The starting design was a 118-residue nanobody, modelled against a phage protein from Bacillales.

Target sequence: MAVAELIGGLLEGILMSFPSKKNRTINNKFRLLRKESWYKEKYSALIQMNHSVRGFVEQTEIENILKDPEATKKFQIEFEKVLKKEDL

Starting nanobody: QVQLVESGGGLVQAGGSLRLSCVVSGSAFNIYRMGWYRQAPGKQRELVAAISSSGRLYYVDSVKGRFTISKDNAKKTVYLQMNSLKPEDTADYFCNLFYRDRGLRLVWGQGTQVTVSS

This is the structural model for those sequences.
């Protein structure tokens, strides 16, 4: 039982470390954001590890938003709200 | 899920009028903007008209004075009244909705064809 629980915890940790389809999607969205000067000059890569930040980005249609200047400005505002809520 | 359904397109003579409708189905709260885009064959999709949640209006220069965007919040519908149509207005017209649902969403309708004959 104790050994099985340890192995189960290790396997769960390994699965969380490997790029899943979900994580690859989120990482690709951050890659697109980092191409923007307003993003890469202001934000460290460390915020990309925050669960709430990752959830917000996952649920955001980054590809379409970055093609639309007004939507991009709204994203910047809403992104800052998420960061502030997370004390980042 | 939010869906957009356009209607009102068709064939019309130059100088004529059409009214496009876009019905928003589903639960779309926190709407920031609704707009109409168009795409002619071989061209990039362009913003034609938009209305913000505050009612602020935008029109591309080529349609100013001829097109009017409006909305009916009770019917969850946005309209594009197109007057004095020209052959260069021929395109697929797409409704677009920008809103928040956990993240930021930009959704498109399937489009409605407008063909203006000379």

Residues are numbered sequentially along each chain, not by an antibody scheme. All structures and outcomes here came from computation, and none was measured at the bench.

The nanobody sat on a patch of target helices and neighboring loops. Its CDR3 made most of the contacts, laying F98, L104 and L106 against a surface that included the target's I65, A71 and F75, while R100, R102 and R105 reached the target's E78, Q59 and E61. In CDR1, Y32 rested on the target's K74, and R33 paired with the target's D68 and E70. Framework residue Y37 also hydrogen-bonded to D68. Each step made one mutation in the nanobody and was compared with the parent, meaning the best design up to that point.

The first step, R102G, removed a CDR3 side chain that lay against the target's Q59 and hydrogen-bonded to it. Computed binding was essentially unchanged, and the parent stayed. Glycine only grazed the target's F56 and Q59, so the arginine's contacts had probably been worth little. An exposed hydrogen bond often adds little, because water can satisfy both partners.

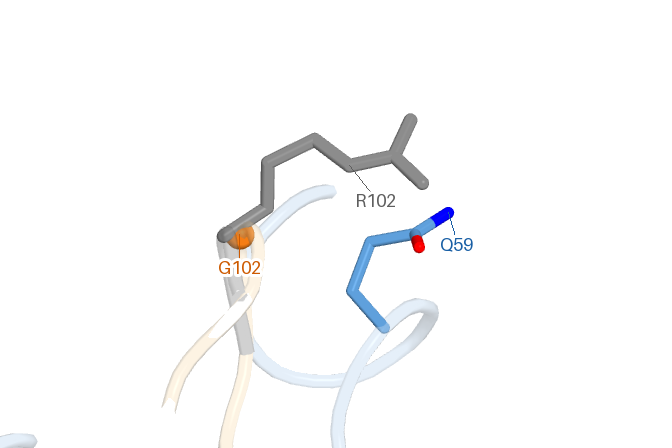
R102G beside the target's Q59, with the old side chain in gray, the new one in orange and target residues in blue. Each close-up shows one of several predicted models, with close polar atoms joined by dashes; the description keeps to bonds found in a majority of the models.

R33K changed the CDR1 arginine that formed salt bridges with the target's D68 and E70. The predicted loss was large, and the variant could not be placed reliably on the target. Lysine kept the positive charge, so charge alone seemed insufficient. Arginine's broad, flat guanidinium group can span neighboring carboxylates more readily than lysine's single amine.

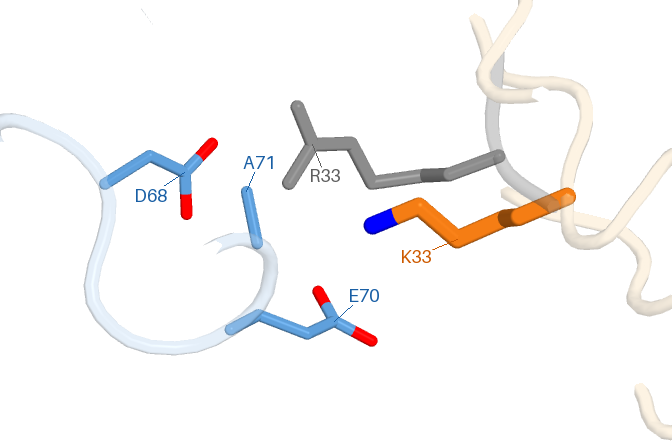
R33K with the target's D68, E70 and A71.

Next came L104R in CDR3. The leucine nestled against the target's I65 and F75, while its backbone hydrogen-bonded to T60 and E61. Computed binding went down sharply, leaving no trustworthy model of the complex. A long, charged side chain probably could not settle on that greasy surface, and may have pulled the backbone away from its partners too.

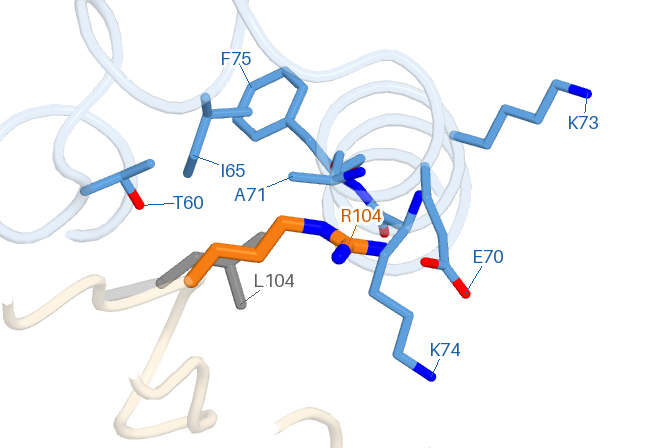
L104R laid onto the parent's pose, near target residues including T60, I65 and F75.

R100Y replaced a CDR3 arginine that leaned on the target's F56 and made a salt bridge with E78. This brought a predicted loss. Tyrosine touched both residues but offered no charge pairing. Elsewhere, the nanobody's Y32 gained a hydrogen bond to E78, and its R102 lost the one to Q59. The missing salt bridge was the likeliest cost.

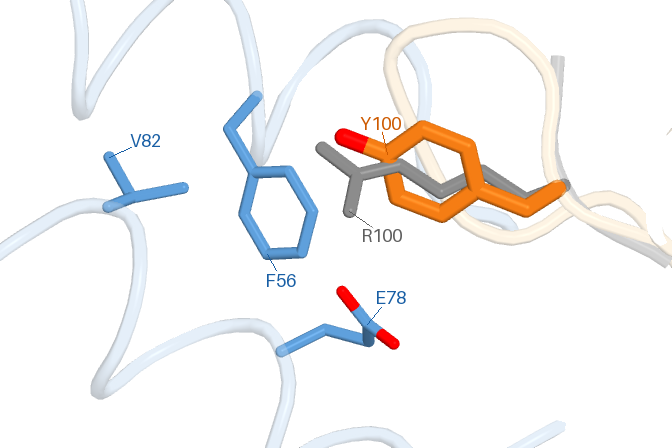
R100Y with the target's F56, E78 and V82.

R33H returned to the arginine paired with the target's D68 and E70. Computed binding went down, and the variant's placement was uncertain. Histidine is shorter and mostly neutral at physiological pH, so it presumably supplied neither the reach nor the charge that these acids favored.

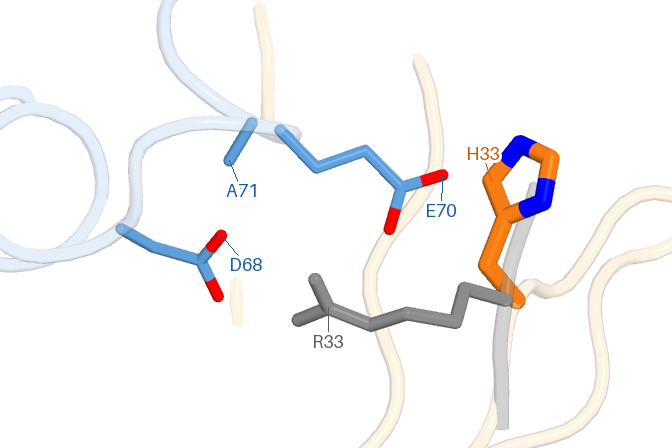
R33H laid onto the parent's pose, with the target's D68, E70 and A71.

L106D put an acid in place of the CDR3 leucine lying against the target's N64 and I65. A large predicted loss followed, with no dependable bound arrangement. Aspartate is costly to strip of water and makes a poor partner for isoleucine. The target's nearby acids may also have repelled it.

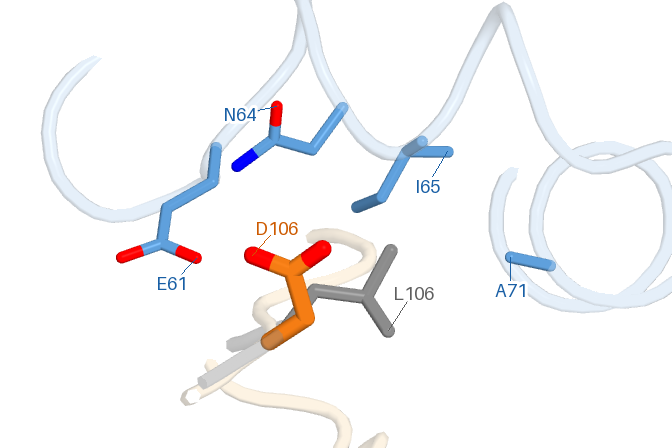
L106D laid onto the parent's pose, with the target's E61, N64, I65 and A71.

Y58R altered a CDR2 tyrosine that had no consistent contact with the target. Computed binding went up, and this variant became the parent. The new arginine formed a salt bridge with the target's E70, already a partner of the nanobody's R33. The gain probably came from adding a complementary charge at a position with no established contact to give up.

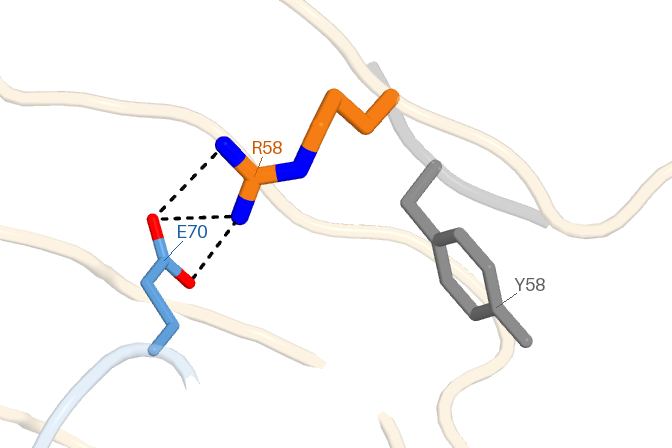
Y58R with the target's E70.

D101S changed a CDR3 aspartate that only brushed the target's Q59. Computed binding held about level, so the mutation was not kept. Serine made no lasting contact, while the nanobody's R105 gave up its hydrogen bonds to Q59 and lay against the target's E61. That rearrangement suggested that those hydrogen bonds were replaceable.

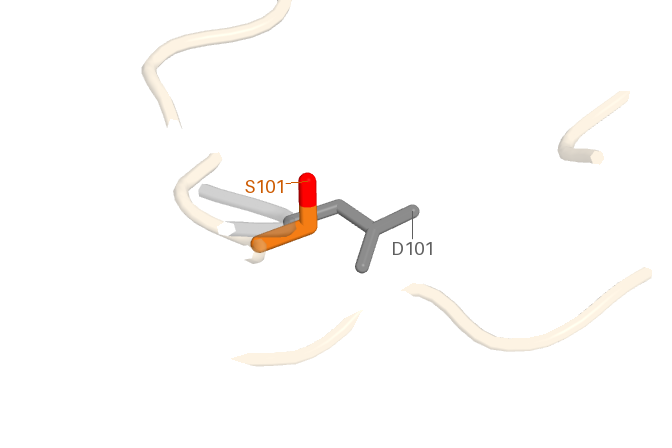
D101S, with no target residue close enough to be drawn.

Y32G stripped away the CDR1 ring that rested on the target's K74. The result was a large predicted loss, and no convincing complex emerged. An aromatic ring can cover the hydrocarbon stem of a lysine, which glycine cannot do. The added backbone freedom may also have unsettled the neighboring R33.

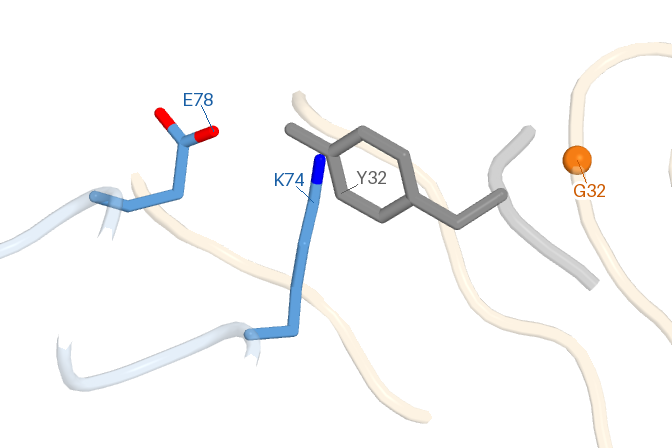
Y32G with the target's K74 and E78.

R33S put a small polar residue in place of the arginine bridging the target's D68 and E70. Computed binding fell steeply, and the nanobody's position became unclear. Serine had neither length nor charge. Together with the lysine and histidine results, this pointed to a need for arginine's particular combination of charge, reach and shape.

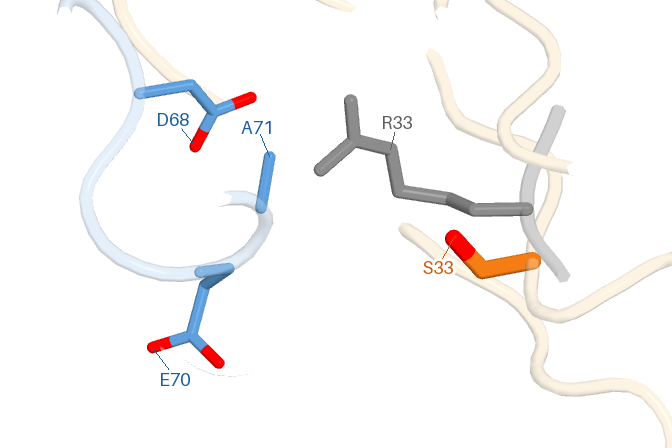
R33S with the target's D68, E70 and A71.

R105H exchanged a CDR3 arginine that lay along the target's Q59 and hydrogen-bonded to both its backbone and side chain. The predicted loss was large, with no reliable structure to inspect. Lost hydrogen bonds were a doubtful explanation, since they had also vanished in D101S at little cost. A rigid ring close to the backbone may have suited this part of the loop poorly.

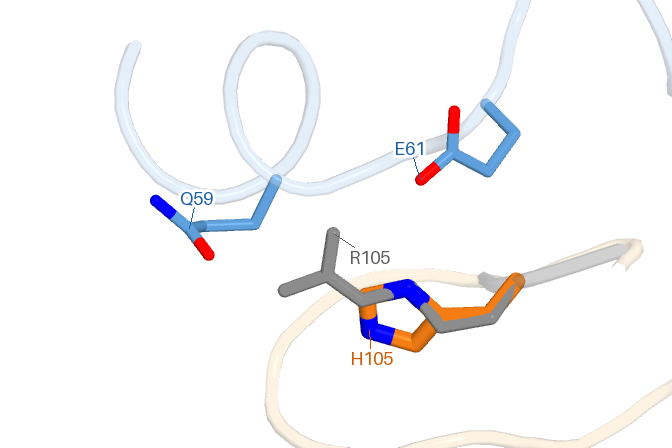
R105H with the target's Q59 and E61.

Y32R offered a positive charge where the tyrosine had covered the target's K74. Computed binding went far down, and the docking was again uncertain. Arginine may have been repelled by the lysine, even with the target's E78 nearby. Like glycine, it also lacked the aromatic ring that this site appeared to prefer.

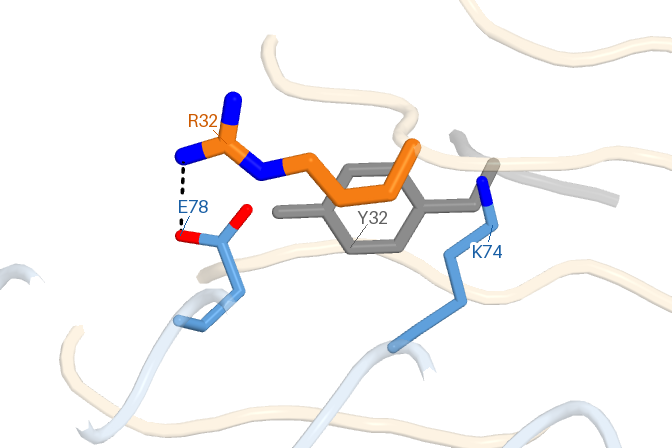
Y32R with the target's K74 and E78.

S52Y enlarged a CDR2 serine that made no regular contact with the target. There was a predicted gain, and the mutation joined Y58R in the parent. Tyrosine lay against the target's E70 and hydrogen-bonded to it. Its length probably closed a gap that serine could not cross, so that the nanobody's R33, Y52 and R58 all converged on the same glutamate.

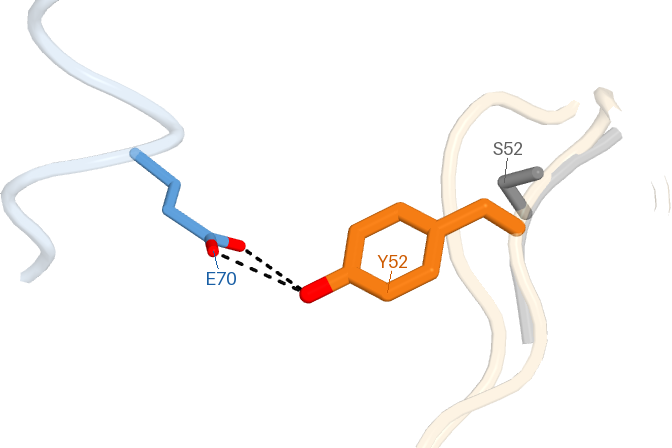
S52Y with the target's E70.

D101Q revisited the aspartate at the fringe of the target's Q59. Computed binding went down. Glutamine made no persistent contact, and the contacts did not explain the loss. Serine had been tolerated in an earlier parent, so removal of the negative charge was unlikely to be the whole cause.

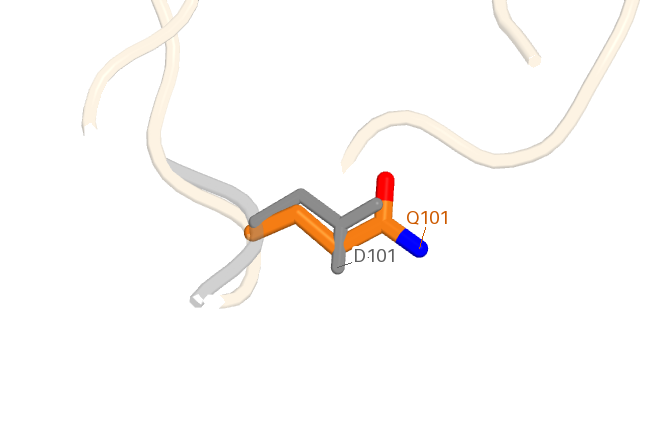
D101Q, with no target residue near enough to be shown.

A28P changed a CDR1 alanine that stood clear of the interface. Neither a predicted gain nor a loss was evident, and the parent was retained. Proline stayed clear as well. It restricts the backbone, but any stiffening here apparently mattered little to the residues facing the target.

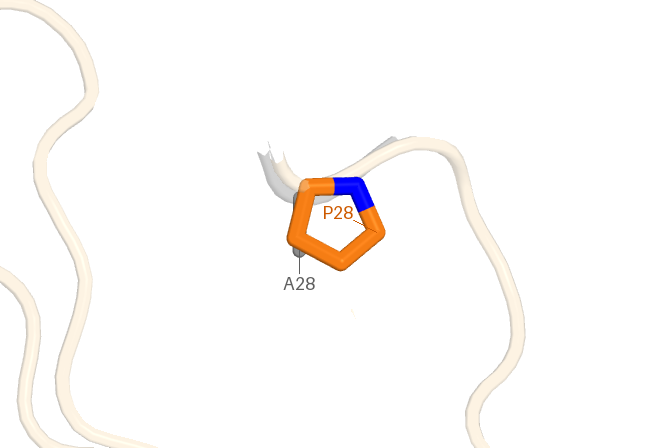
A28P, with no target residue within drawing range.

R105G removed an arginine that, in this parent, hydrogen-bonded to the target's Q59 and lay against E61 in a salt bridge. Computed binding went up, and the mutation was carried forward. Glycine hardly reached E61, so new contacts could not account for the gain. It may have let CDR3 adopt a more comfortable backbone shape between L104 and L106. That reading also fitted the histidine result, since a bulky ring would give no such freedom.

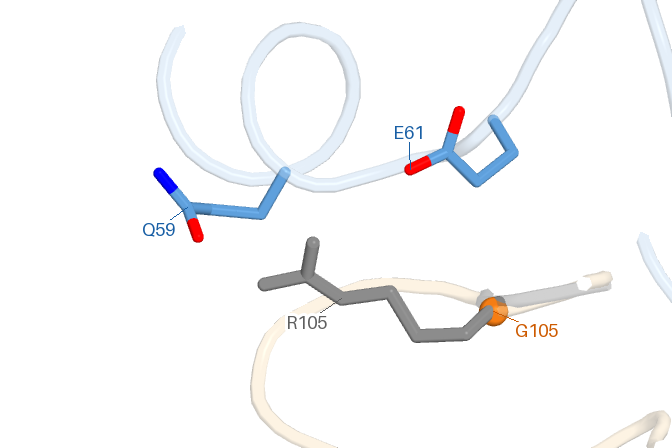
R105G with the target's Q59 and E61.

L106F enlarged the leucine that touched the target's N64, I65 and D68 and hydrogen-bonded to N64 through its backbone. The outcome was a predicted loss. Phenylalanine kept these contacts and added the target's A71. The nanobody's Y37 regained its hydrogen bond to D68, and its L104 picked up the target's F56 and T60. More contacts thus did not mean a better design. Perhaps the ring forced a less comfortable fit in a space suited to leucine.

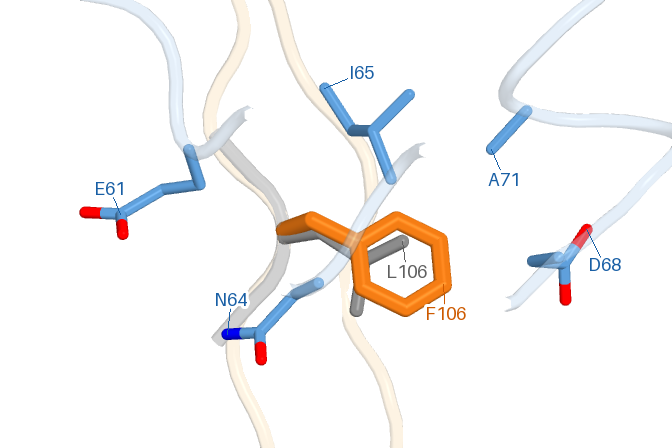
L106F with the target's E61, N64, I65, D68 and A71.

G103T added a branched side chain to a CDR3 glycine that skimmed the target's F56, Q59 and T60. Computed binding dropped heavily, and the variant found no well-defined position. Threonine may have crowded the target, or resisted a backbone turn that glycine makes easily, just ahead of the nanobody's L104.

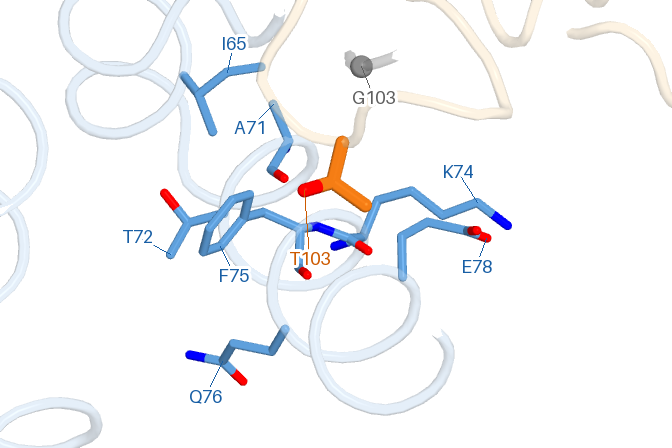
G103T laid onto the parent's pose, near target residues including I65, A71, K74 and F75.

The best design overall carried Y58R, S52Y and R105G. It showed a large predicted gain over the start, and its interface was modelled with confidence.

Final nanobody: QVQLVESGGGLVQAGGSLRLSCVVSGSAFNIYRMGWYRQAPGKQRELVAAIYSSGRLRYVDSVKGRFTISKDNAKKTVYLQMNSLKPEDTADYFCNLFYRDRGLGLVWGQGTQVTVSS

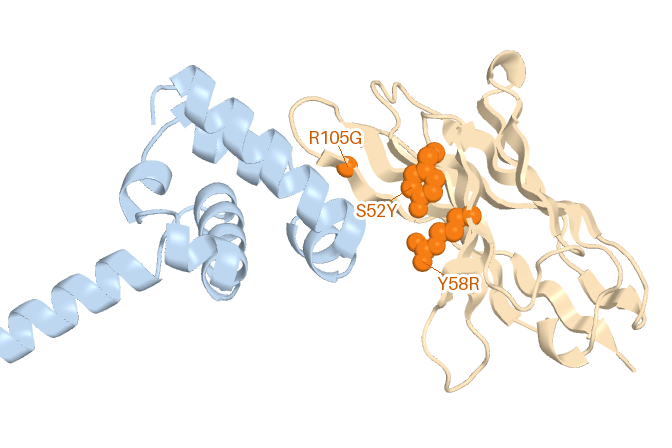
The whole final complex, with the target in pale blue, the nanobody in pale orange and the side chains that differ from the start as orange spheres.

Taken together, the predictions favored a binder that surrounded the target's acidic D68 and E70 with long, complementary side chains: arginine at 33 for both, supported at E70 by arginine at 58 and tyrosine at 52. They also favored tyrosine at 32 over the target's K74, and arginine at 100 to pair with its E78.

The nonpolar part of the site was served by the nanobody's F98, which was never varied, and by leucines at 104 and 106. In the final model, L104 lay against the target's K74, F75 and E78, and L106 against N64, I65 and D68, while their backbones hydrogen-bonded to T60, E61 and N64. Glycine was preferred at 103 and 105, whereas side-chain hydrogen bonds to the target's Q59 appeared dispensable.

The predictions argued against replacing R33, even with lysine, and against losing the ring at 32 or the charge at 100. They also disfavored arginine at 104, aspartate or phenylalanine at 106, and glutamine at 101, threonine at 103 or histidine at 105.